The target was a phosphohydrolase from Hyphomicrobiales, possibly a single domain of the full protein. Its binding site was a mostly helical surface where aromatic and aliphatic side chains lay among a few charged ones.

Target sequence: MVAASAELARIEGVSGPDLLELLTAAWFHDLGYVETRDGHEAVSARLAGDVLPGFGYAPDAVARIQRLILATRMPHAPADLGAMILVDADLDTLGRADYPEWQDRLRAELAAFGQEYAPRDWYRRQHEFLSGHRYFTAAQRTRRAQGLARNRRALALLLAQPDLG

Starting nanobody: QVQLVESGGGLVQAGASLRLSCAASGSEALRESFIMGWYRQAPGKQRELVAAIHSLAGFTNYADSVKGRFTISRDRAKNMVYLQMNSLKPEDTAVYYCNFERRVLRYTLSSWGQGTQVTVSS

The two are predicted to dock like this:
């Protein structure tokens, strides 16, 4: 997520203190999982508030970082460019060329942890998730929108197979 | 799949210390962001969180009942997680379980060790 946020920030012309705040938010955004699965974004924002003043961040910078972290909560409704970059970075995988192999590996990994999905059920869930997703920044639409559409279409073709289990 | 092997449990007197170890192995998932933790279950009680550590950032979380007495730590090179348990009390008596948890998008991958008994006599 940090790497994707940095790349999008570069393309979108985000630099200086705004870039620092954005990448800090990206670093903290999922740390709240150490405490909770549900509402981890709020815990992540709290952890940022606890730590960042000790690193010299001013109270208003901390508040901006916390707002960016909270923007990663689903459903996504980012209000500014920084939030849009962060949200697009969080789901960068869906538009990548290696997504077909990546999602197959995820299904296999889930099975290894005892969470089995039949192929048709699995691809339907992935197809639904990709179909409900859009990228917010012009940079990410340029980078990933065609890949997202290709990945969604490939899932639809798999689901059309009559012998898919 | 992540395999977890706990060690270091035993019988000790109140006020003593123990160090639990958990060896994690078997997956490329160990090179990514994850949470490892210690849970415990006393007879007739629900399994409860004792301590957790984030793999990348090193942030920790402790149950209130163990704060200041227990310390979780990680050896990244060996994929080991430790629980240093000081000033042990009889109420710390439980089976202690190592846990691995990783989120991938909306999915949670979770694995548990077999557990190690800690008994604290008065």
């Amino acid at each position: 997520m940090v790497a994707a946020s940095a790349e999008l920030a570069r393309i979108e012309g985000v630099s200086g203190p705004d870039l620092l705040e954005l990448l800090t938010a990206a670093w903290f955004h999922d740390l709240g999982y150490v405490e909770t699965r549900d509402g981890h974004e709020a815990v992540s924002a709290r952890l940022a508030g606890d730590v960042l003043p000790g690193f010299g961040y001013a109270p208003d910078a901390v508040a901006r970082i916390q707002r960016l972290i909270l923007a990663t909560r689903m459903p996504h409704a980012p209000a500014d460019l920084g939030a849009m970059i962060l949200v697009d970075a969080d789901l960068d995988t869906l538009g990548r060329a290696d997504y077909p192999e990546w999602q197959d590996r995820l299904r296999a990994e889930l099975a290894a942890f005892g969470q089995e999905y039949a192929p048709r059920d699995w691809y339907r869930r992935q197809h639904e998730f990709l179909s409900g997703h859009r990228y917010f920044t012009a940079a990410q639409r340029t980078r990933r929108a065609q890949g997202l559409a290709r990945n969604r279409r490939a899932l639809a073709l798999l689901l059309a197979q009559p012998d898919l289990g | 799949q992540v395999q977890l092997v706990e060690s270091g449990g035993g019988l000790v007197q109140a006020g003593a210390s123990l160090r639990l170890s958990c060896a994690a192995s078997g997956s490329e998932a160990l090179r990514e962001s994850f949470i490892m933790g210690w849970y415990r279950q006393a007879p007739g009680k629900q399994r409860e969180l004792v301590a957790a550590i984030h793999s990348l950032a090193g942030f920790t979380n402790y149950a209130d009942s163990v704060k200041g007495r227990f310390t979780i730590s990680r050896d990244r090179a060996k994929n080991m997680v430790y629980l240093q348990m000081n000033s042990l009390k009889p109420e710390d008596t439980a089976v202690y379980y190592c846990n691995f948890e990783r989120r991938v998008l909306r999915y949670t991958l979770s694995s548990w060790g077999q557990g190690t008994q800690v008994t604290v006599s008065s």

Positions are numbered sequentially along each chain, without an antibody numbering scheme. Structures and binding changes were computed rather than measured, and reflect how a predictive model judged each variant's interface. Every mutant was built on and compared with the parent, the best design so far, and its replacements were carried forward only if it became the new parent.

## Positions 59, 100 and 106

The first mutant combined F to L at position 59, F to N at position 100 and R to E at position 106, and was predicted to bind more weakly. In CDR2, F59 had packed against the target's F28, L31, L47 and V51, whereas the smaller leucine reached only L31. In CDR3, N100 lost contact with the target's F113, and E106 gave up a hydrogen bond to the backbone of target R125 and merely grazed F129. Any of these losses could have mattered.

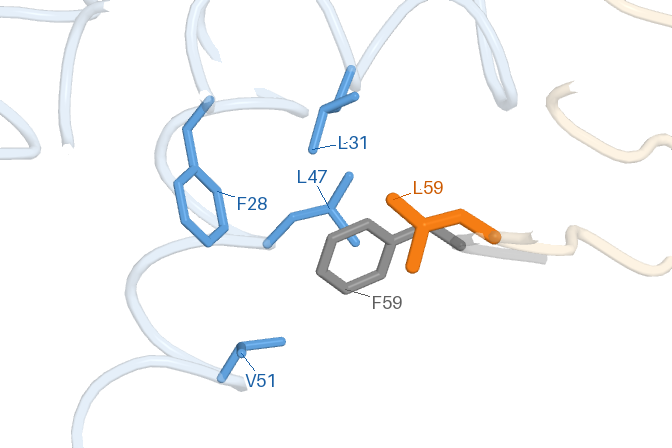
F to L at binder position 59 beside target F28, L31, L47 and V51, with the old side chain gray, the new one orange and target residues blue. The close-ups each come from a single predicted structure, whose polar contacts are dashed; a bond that most other predictions lack is treated as absent in the text.

## Positions 109 and 111

With L to E at position 109 and S to P at position 111, the modelled interface deteriorated sharply. Both original CDR3 residues had rested on the target's F113, and the leucine also on its E109 and L110. The mutant could not be placed reliably, so its contacts were unknown. An acid in a greasy spot beside another acid was a plausible cause, as was proline's constraint on the backbone.

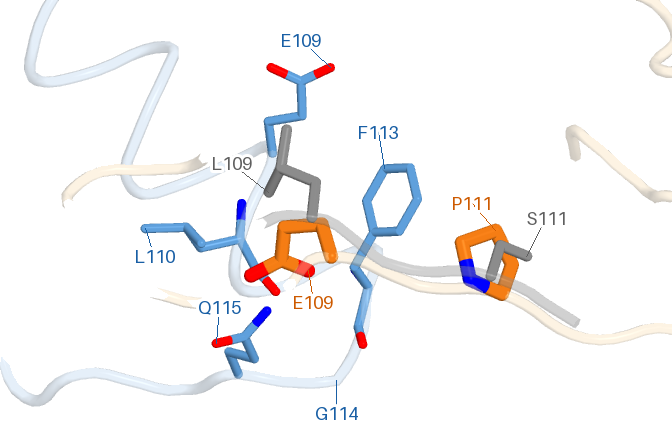
L to E at position 109 and S to P at position 111, laid onto the parent's pose near target E109, L110 and F113.

## Positions 56, 106 and 111

L to I at position 56, R to N at position 106 and S to R at position 111 left computed binding about level. CDR2 position 56 lost only a glancing touch on the target's W27. N106 kept the packing on target F129 without the bond to R125, while R111 stayed on F113 and bonded to the backbone of A112. Gains and losses may have cancelled, or all been small.

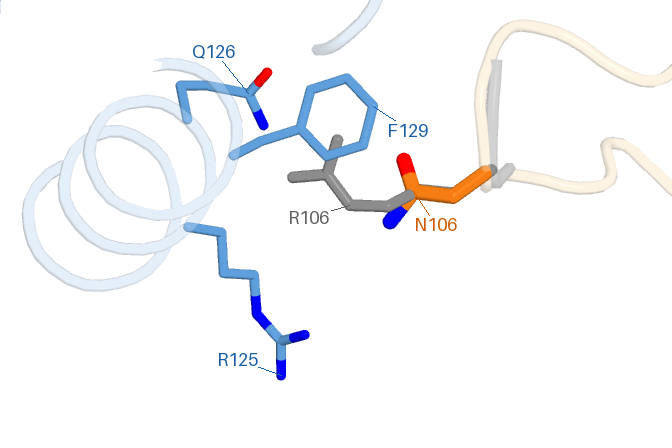
R to N at position 106, with target R125, Q126 and F129.

## Position 52

Replacing A with R at position 52 made no appreciable difference to predicted binding. The CDR2 alanine had hardly reached the target's V34, and the longer arginine hydrogen-bonded to the backbone of target Y33. A new bond need not help, since polar groups must give up water to form it.

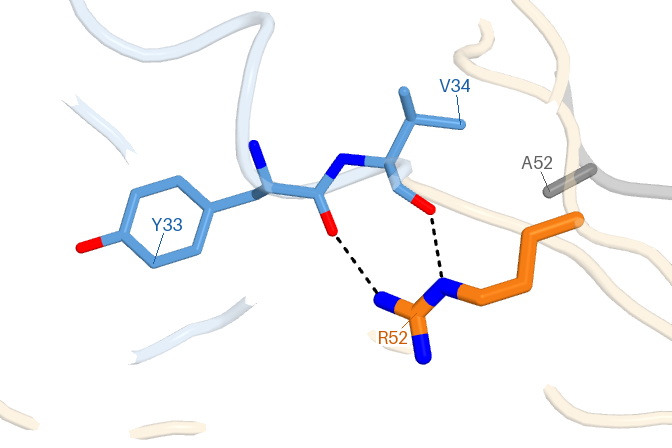
A to R at position 52, with target Y33 and V34.

## Positions 57, 59 and 105

A to I at position 57, F to L at position 59 and L to V at position 105 produced a predicted loss. I57 touched the target's W27 and L31, as alanine had, and V105 in CDR3 kept target W102 and added F129. L59, however, no longer reached F28 or V51. Even with a new salt bridge from binder R103 to target D30, the mutant fell short, casting suspicion again on the missing ring.

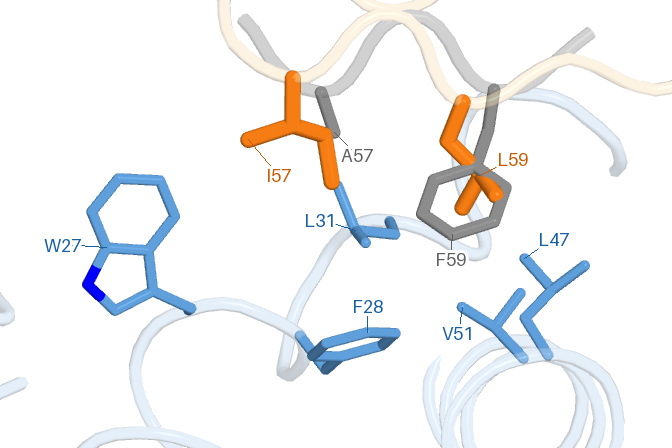
F to L at position 59 and A to I at position 57, with target W27, F28, L31, L47 and V51.

## Position 103

After R to K at position 103, the modelled interaction was essentially unchanged. Lysine, also long and positive, reproduced this CDR3 arginine's packing and hydrogen bond with the target's Y33.

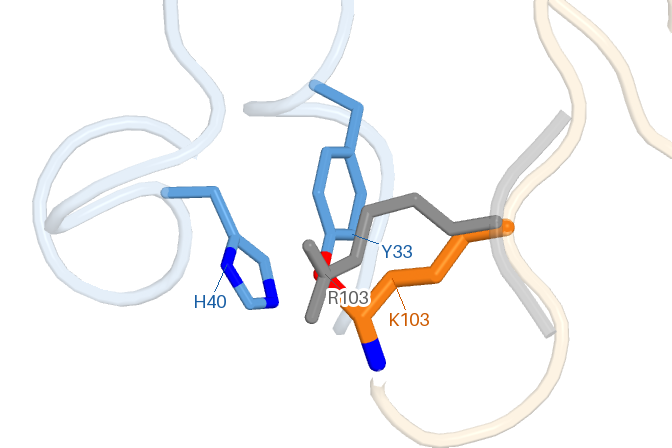
R to K at position 103, with target Y33 and H40.

## Positions 107 and 109

Y to I at position 107 and L to I at position 109 sent computed binding down. The CDR3 tyrosine had lain against the target's L106, L110, Y117 and W122 and hydrogen-bonded to Q126. Isoleucine, shorter and without a hydroxyl, kept only L110 and W122, and the neighboring binder R106 lost its bond to target R125. Because I109 retained leucine's contacts, position 107 was the likelier cause.

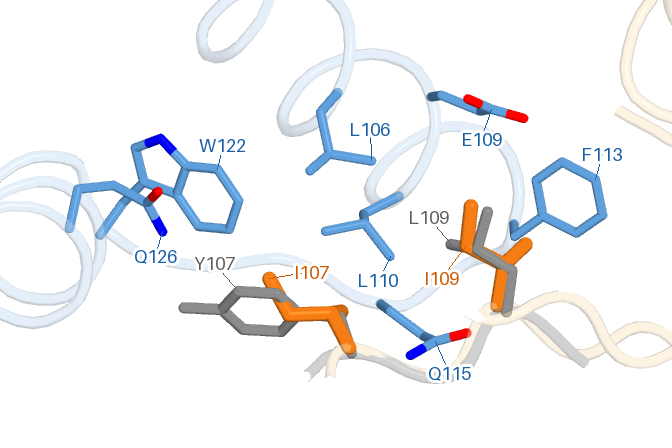
Y to I at position 107 and L to I at position 109, with target L106, E109, L110, F113, W122 and Q126.

## Positions 107 and 110

The next mutant carried Y to M at position 107 and S to R at position 110, and the modelled interaction got weaker. Methionine held only the target's L110 and Y117, and the bonds to Q126 and R125 vanished again. Binder R110, whose serine had only brushed target F113, made a backbone hydrogen bond to Q115 but brought its charge close to the target's R37. Poorer filling and repulsion may both have contributed.

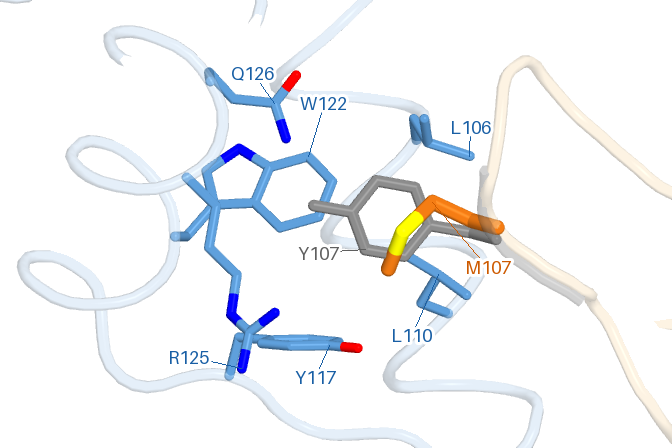
Y to M at position 107, with target L106, L110, Y117, W122, R125 and Q126.

## Positions 52, 103 and 106

Combining A to R at position 52, R to P at position 103 and R to Q at position 106 improved the modelled interface. R52 bonded to the backbone of the target's Y33 and V34. P103 still packed on Y33, without the hydrogen bond, and Q106 stayed on F129 while letting go of R125. The backbone at binder positions 105 and 106 now bonded to target R37, which lost its salt bridge with binder E101.

Proline may have steadied CDR3 in a useful shape. R52 alone had been neutral, so the gain seemed to need at least one of the other replacements. This mutant became the parent.

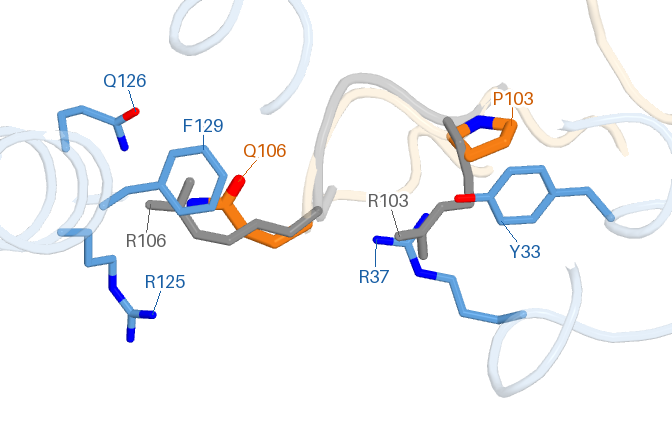
R to Q at position 106 and R to P at position 103, with target Y33, R37, R125, Q126 and F129.

## Positions 53 and 100

With I to K at position 53 and F to L at position 100, the nanobody was predicted to bind more weakly. CDR2 position 53 scarcely met the target's V34 in either form. L100, like asparagine earlier, lost target F113, suggesting that this contact needed the ring's reach. Binder F59 also slipped off target L47, and the backbone bonds to R37 gave way to the earlier salt bridge.

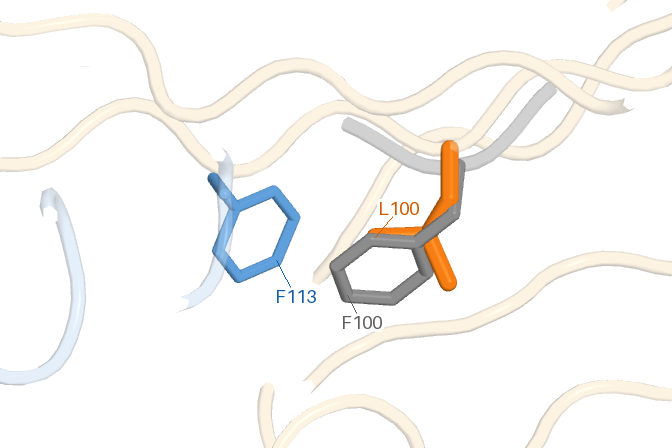
F to L at position 100, with target F113.

## Positions 35, 105 and 106

I to V at position 35, L to M at position 105 and Q to W at position 106 lowered computed binding. V35 in CDR1 kept the target's Y33 and V34, M105 kept W102 and traded F129 for L94, and W106 packed on F129. The backbone bonds to target R37 disappeared, as did the bond from binder R52 to target V34. With packing largely preserved, these polar losses were a possible explanation, though not traceable to one replacement.

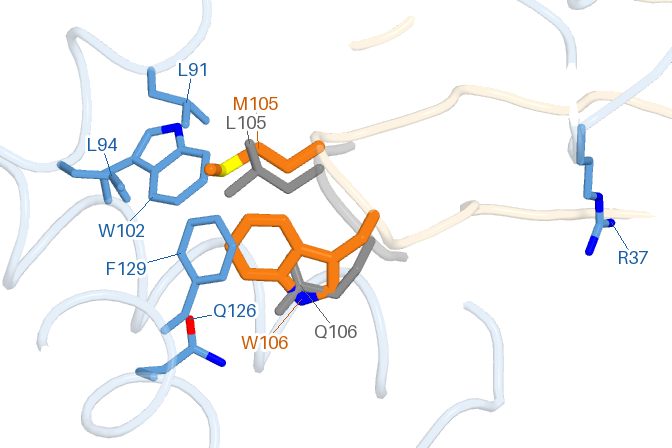
L to M at position 105 and Q to W at position 106, with target R37, L94, W102 and F129.

## Positions 35 and 103

I to Y at position 35 and P to L at position 103 gave a large predicted loss. Y35 bonded to the backbone of the target's L31 but left Y33, while L103 spread from Y33 onto V34 and H40. Binder R52 exchanged its bond to Y33 for a salt bridge with target E35, and binder H54 and N61 lost packing. Despite the new contacts, larger side chains around the same patch may have pushed CDR2 out of position.

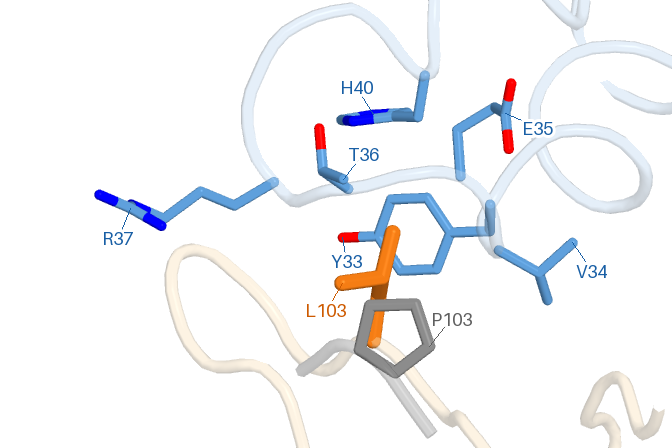
P to L at position 103, with target Y33, V34, R37 and H40.

## Position 33

S to R at position 33 strengthened the modelled interaction. The CDR1 serine had made no lasting contact, whereas arginine packed against the target's D30, formed a salt bridge with it and bonded to the backbone of W27. Length and complementary charge probably outweighed the loss of the bond from binder L105 to target R37. This mutant became the parent.

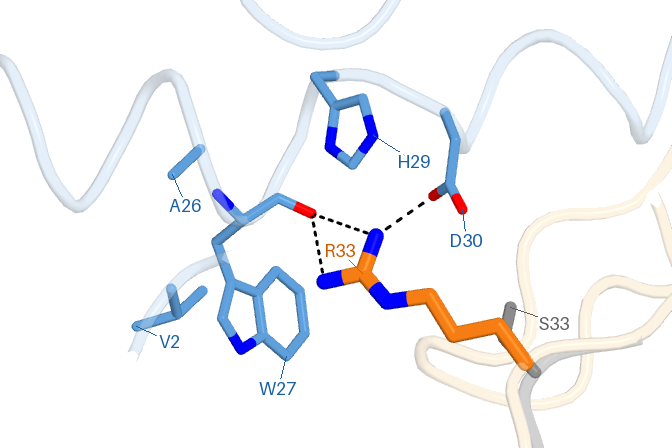
S to R at position 33, with target A26, W27, H29 and D30.

## Position 105

L to M at position 105, now alone, brought neither a predicted gain nor a loss. Methionine stayed on the target's W102 and swapped F129 for L94, apparently an even exchange of hydrophobic contacts.

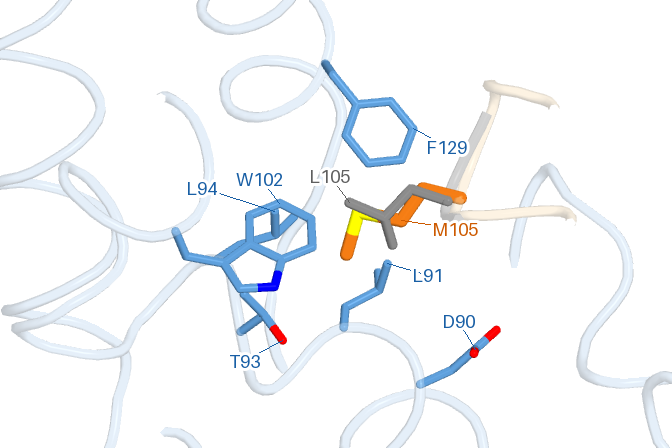
L to M at position 105, with target L91, L94, W102 and F129.

## Positions 55 and 56

With S to F at position 55 and L to R at position 56, the nanobody was predicted to bind more tightly. Neither new CDR2 residue touched the target consistently. The leucine's packing on target W27 was lost, and binder R33 packed less on target D30 while keeping the salt bridge. The contacts did not explain the gain, but this mutant became the parent.

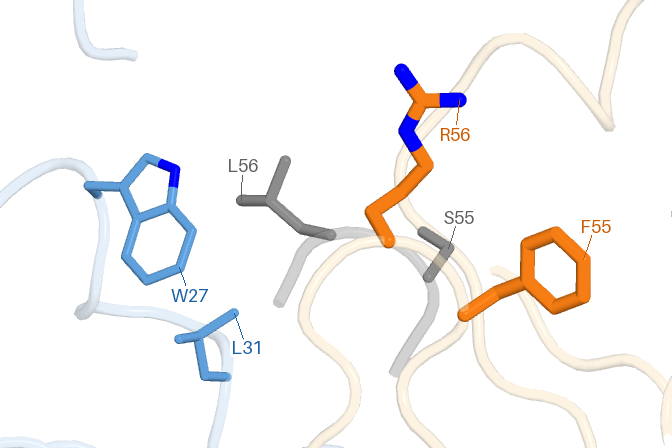
L to R at position 56 and S to F at position 55, with target W27 and L31.

## Position 105 again

On the new parent, L to M at position 105 again left computed binding steady. Methionine kept both W102 and F129 of the target and added L94, so a broader contact brought no evident benefit.

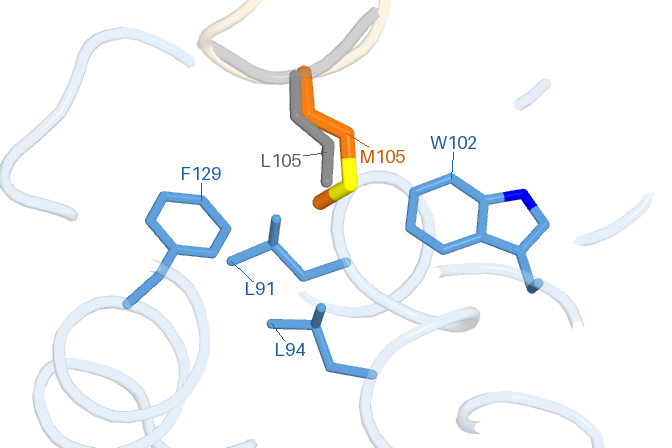
L to M at position 105, beside target L91, L94, W102 and F129.

## Position 59

F to L at position 59, by itself, made the modelled interface deteriorate. Leucine kept the target's L31 but lost F28, L47 and V51, and binder A57 came off target W27. This isolated the replacement shared by two earlier mutants and suggested that the patch needed a broad ring, beyond hydrophobicity alone.

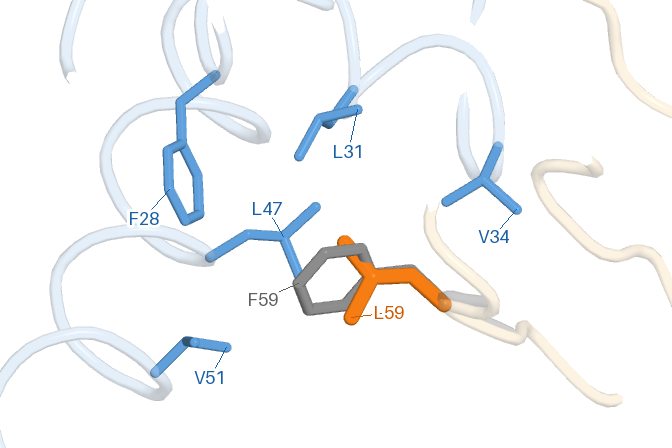
F to L at position 59, with target F28, L31, V34, L47 and V51.

## Position 104

V to Y at position 104 led to a predicted loss. The CDR3 valine had nestled against the target's W102 and L106. Tyrosine kept L106 but left W102 and hydrogen-bonded to target E109, which lost its salt bridge with binder R102. The larger side chain seemed to win its bond at the expense of better contacts.

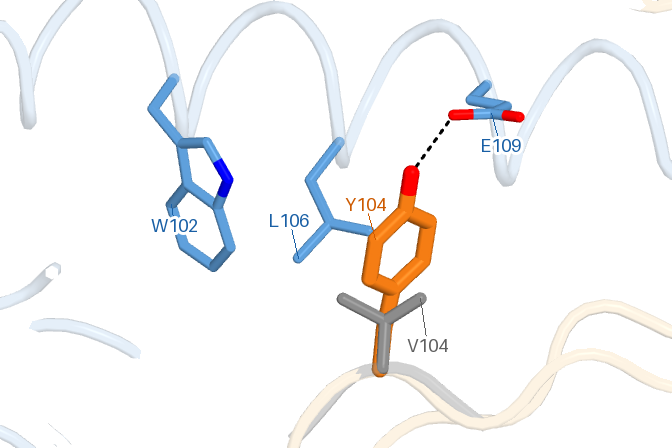
V to Y at position 104, with target W102, L106 and E109.

## What the predictions favored

The best design carried R33, R52, F55, R56, P103 and Q106. Its interface was modelled with confidence, and it was predicted to bind far more tightly than the starting nanobody.

Final nanobody: QVQLVESGGGLVQAGASLRLSCAASGSEALRERFIMGWYRQAPGKQRELVARIHFRAGFTNYADSVKGRFTISRDRAKNMVYLQMNSLKPEDTAVYYCNFERPVLQYTLSSWGQGTQVTVSS

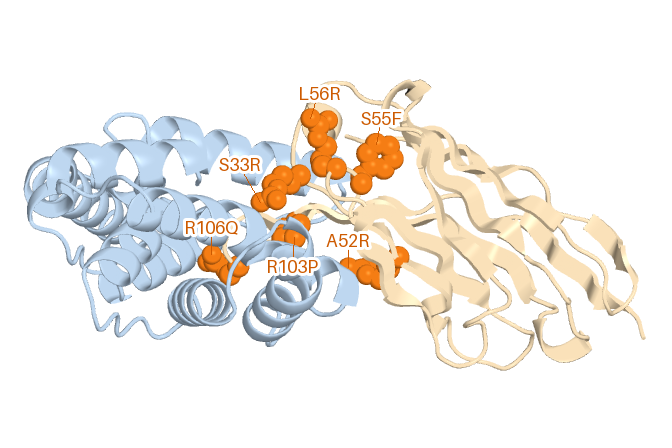
The final complex, with the target pale blue, the binder pale orange and side chains that differ from the start as orange spheres.

The predictions favored aromatic anchors on the target's hydrophobic patches. The clearest was binder F59 against target F28, L31, L47 and V51. Evidence from combined replacements also supported binder Y107 among target L110, Y117, W122 and Q126, and binder F100 on target F113. Aliphatic side chains suited the spaces between: a compact one at binder position 104, leucine or methionine at 105, and probably leucine or isoleucine at 109.

Among polar contacts, the models favored arginine at binder position 33 facing target D30, and retained the bridge from binder R102 to target E109. R52, P103 and Q106 helped as a group, as did F55 and R56 for reasons the contacts did not reveal.

The predictions argued against shrinking the aromatic anchors or putting tyrosine at binder position 104. Less certainly, they disfavored a positive charge at 110, near target R37. The largest predicted losses came from enlarging binder positions 35 and 103 together, and from pairing an acid at 109 with proline at 111.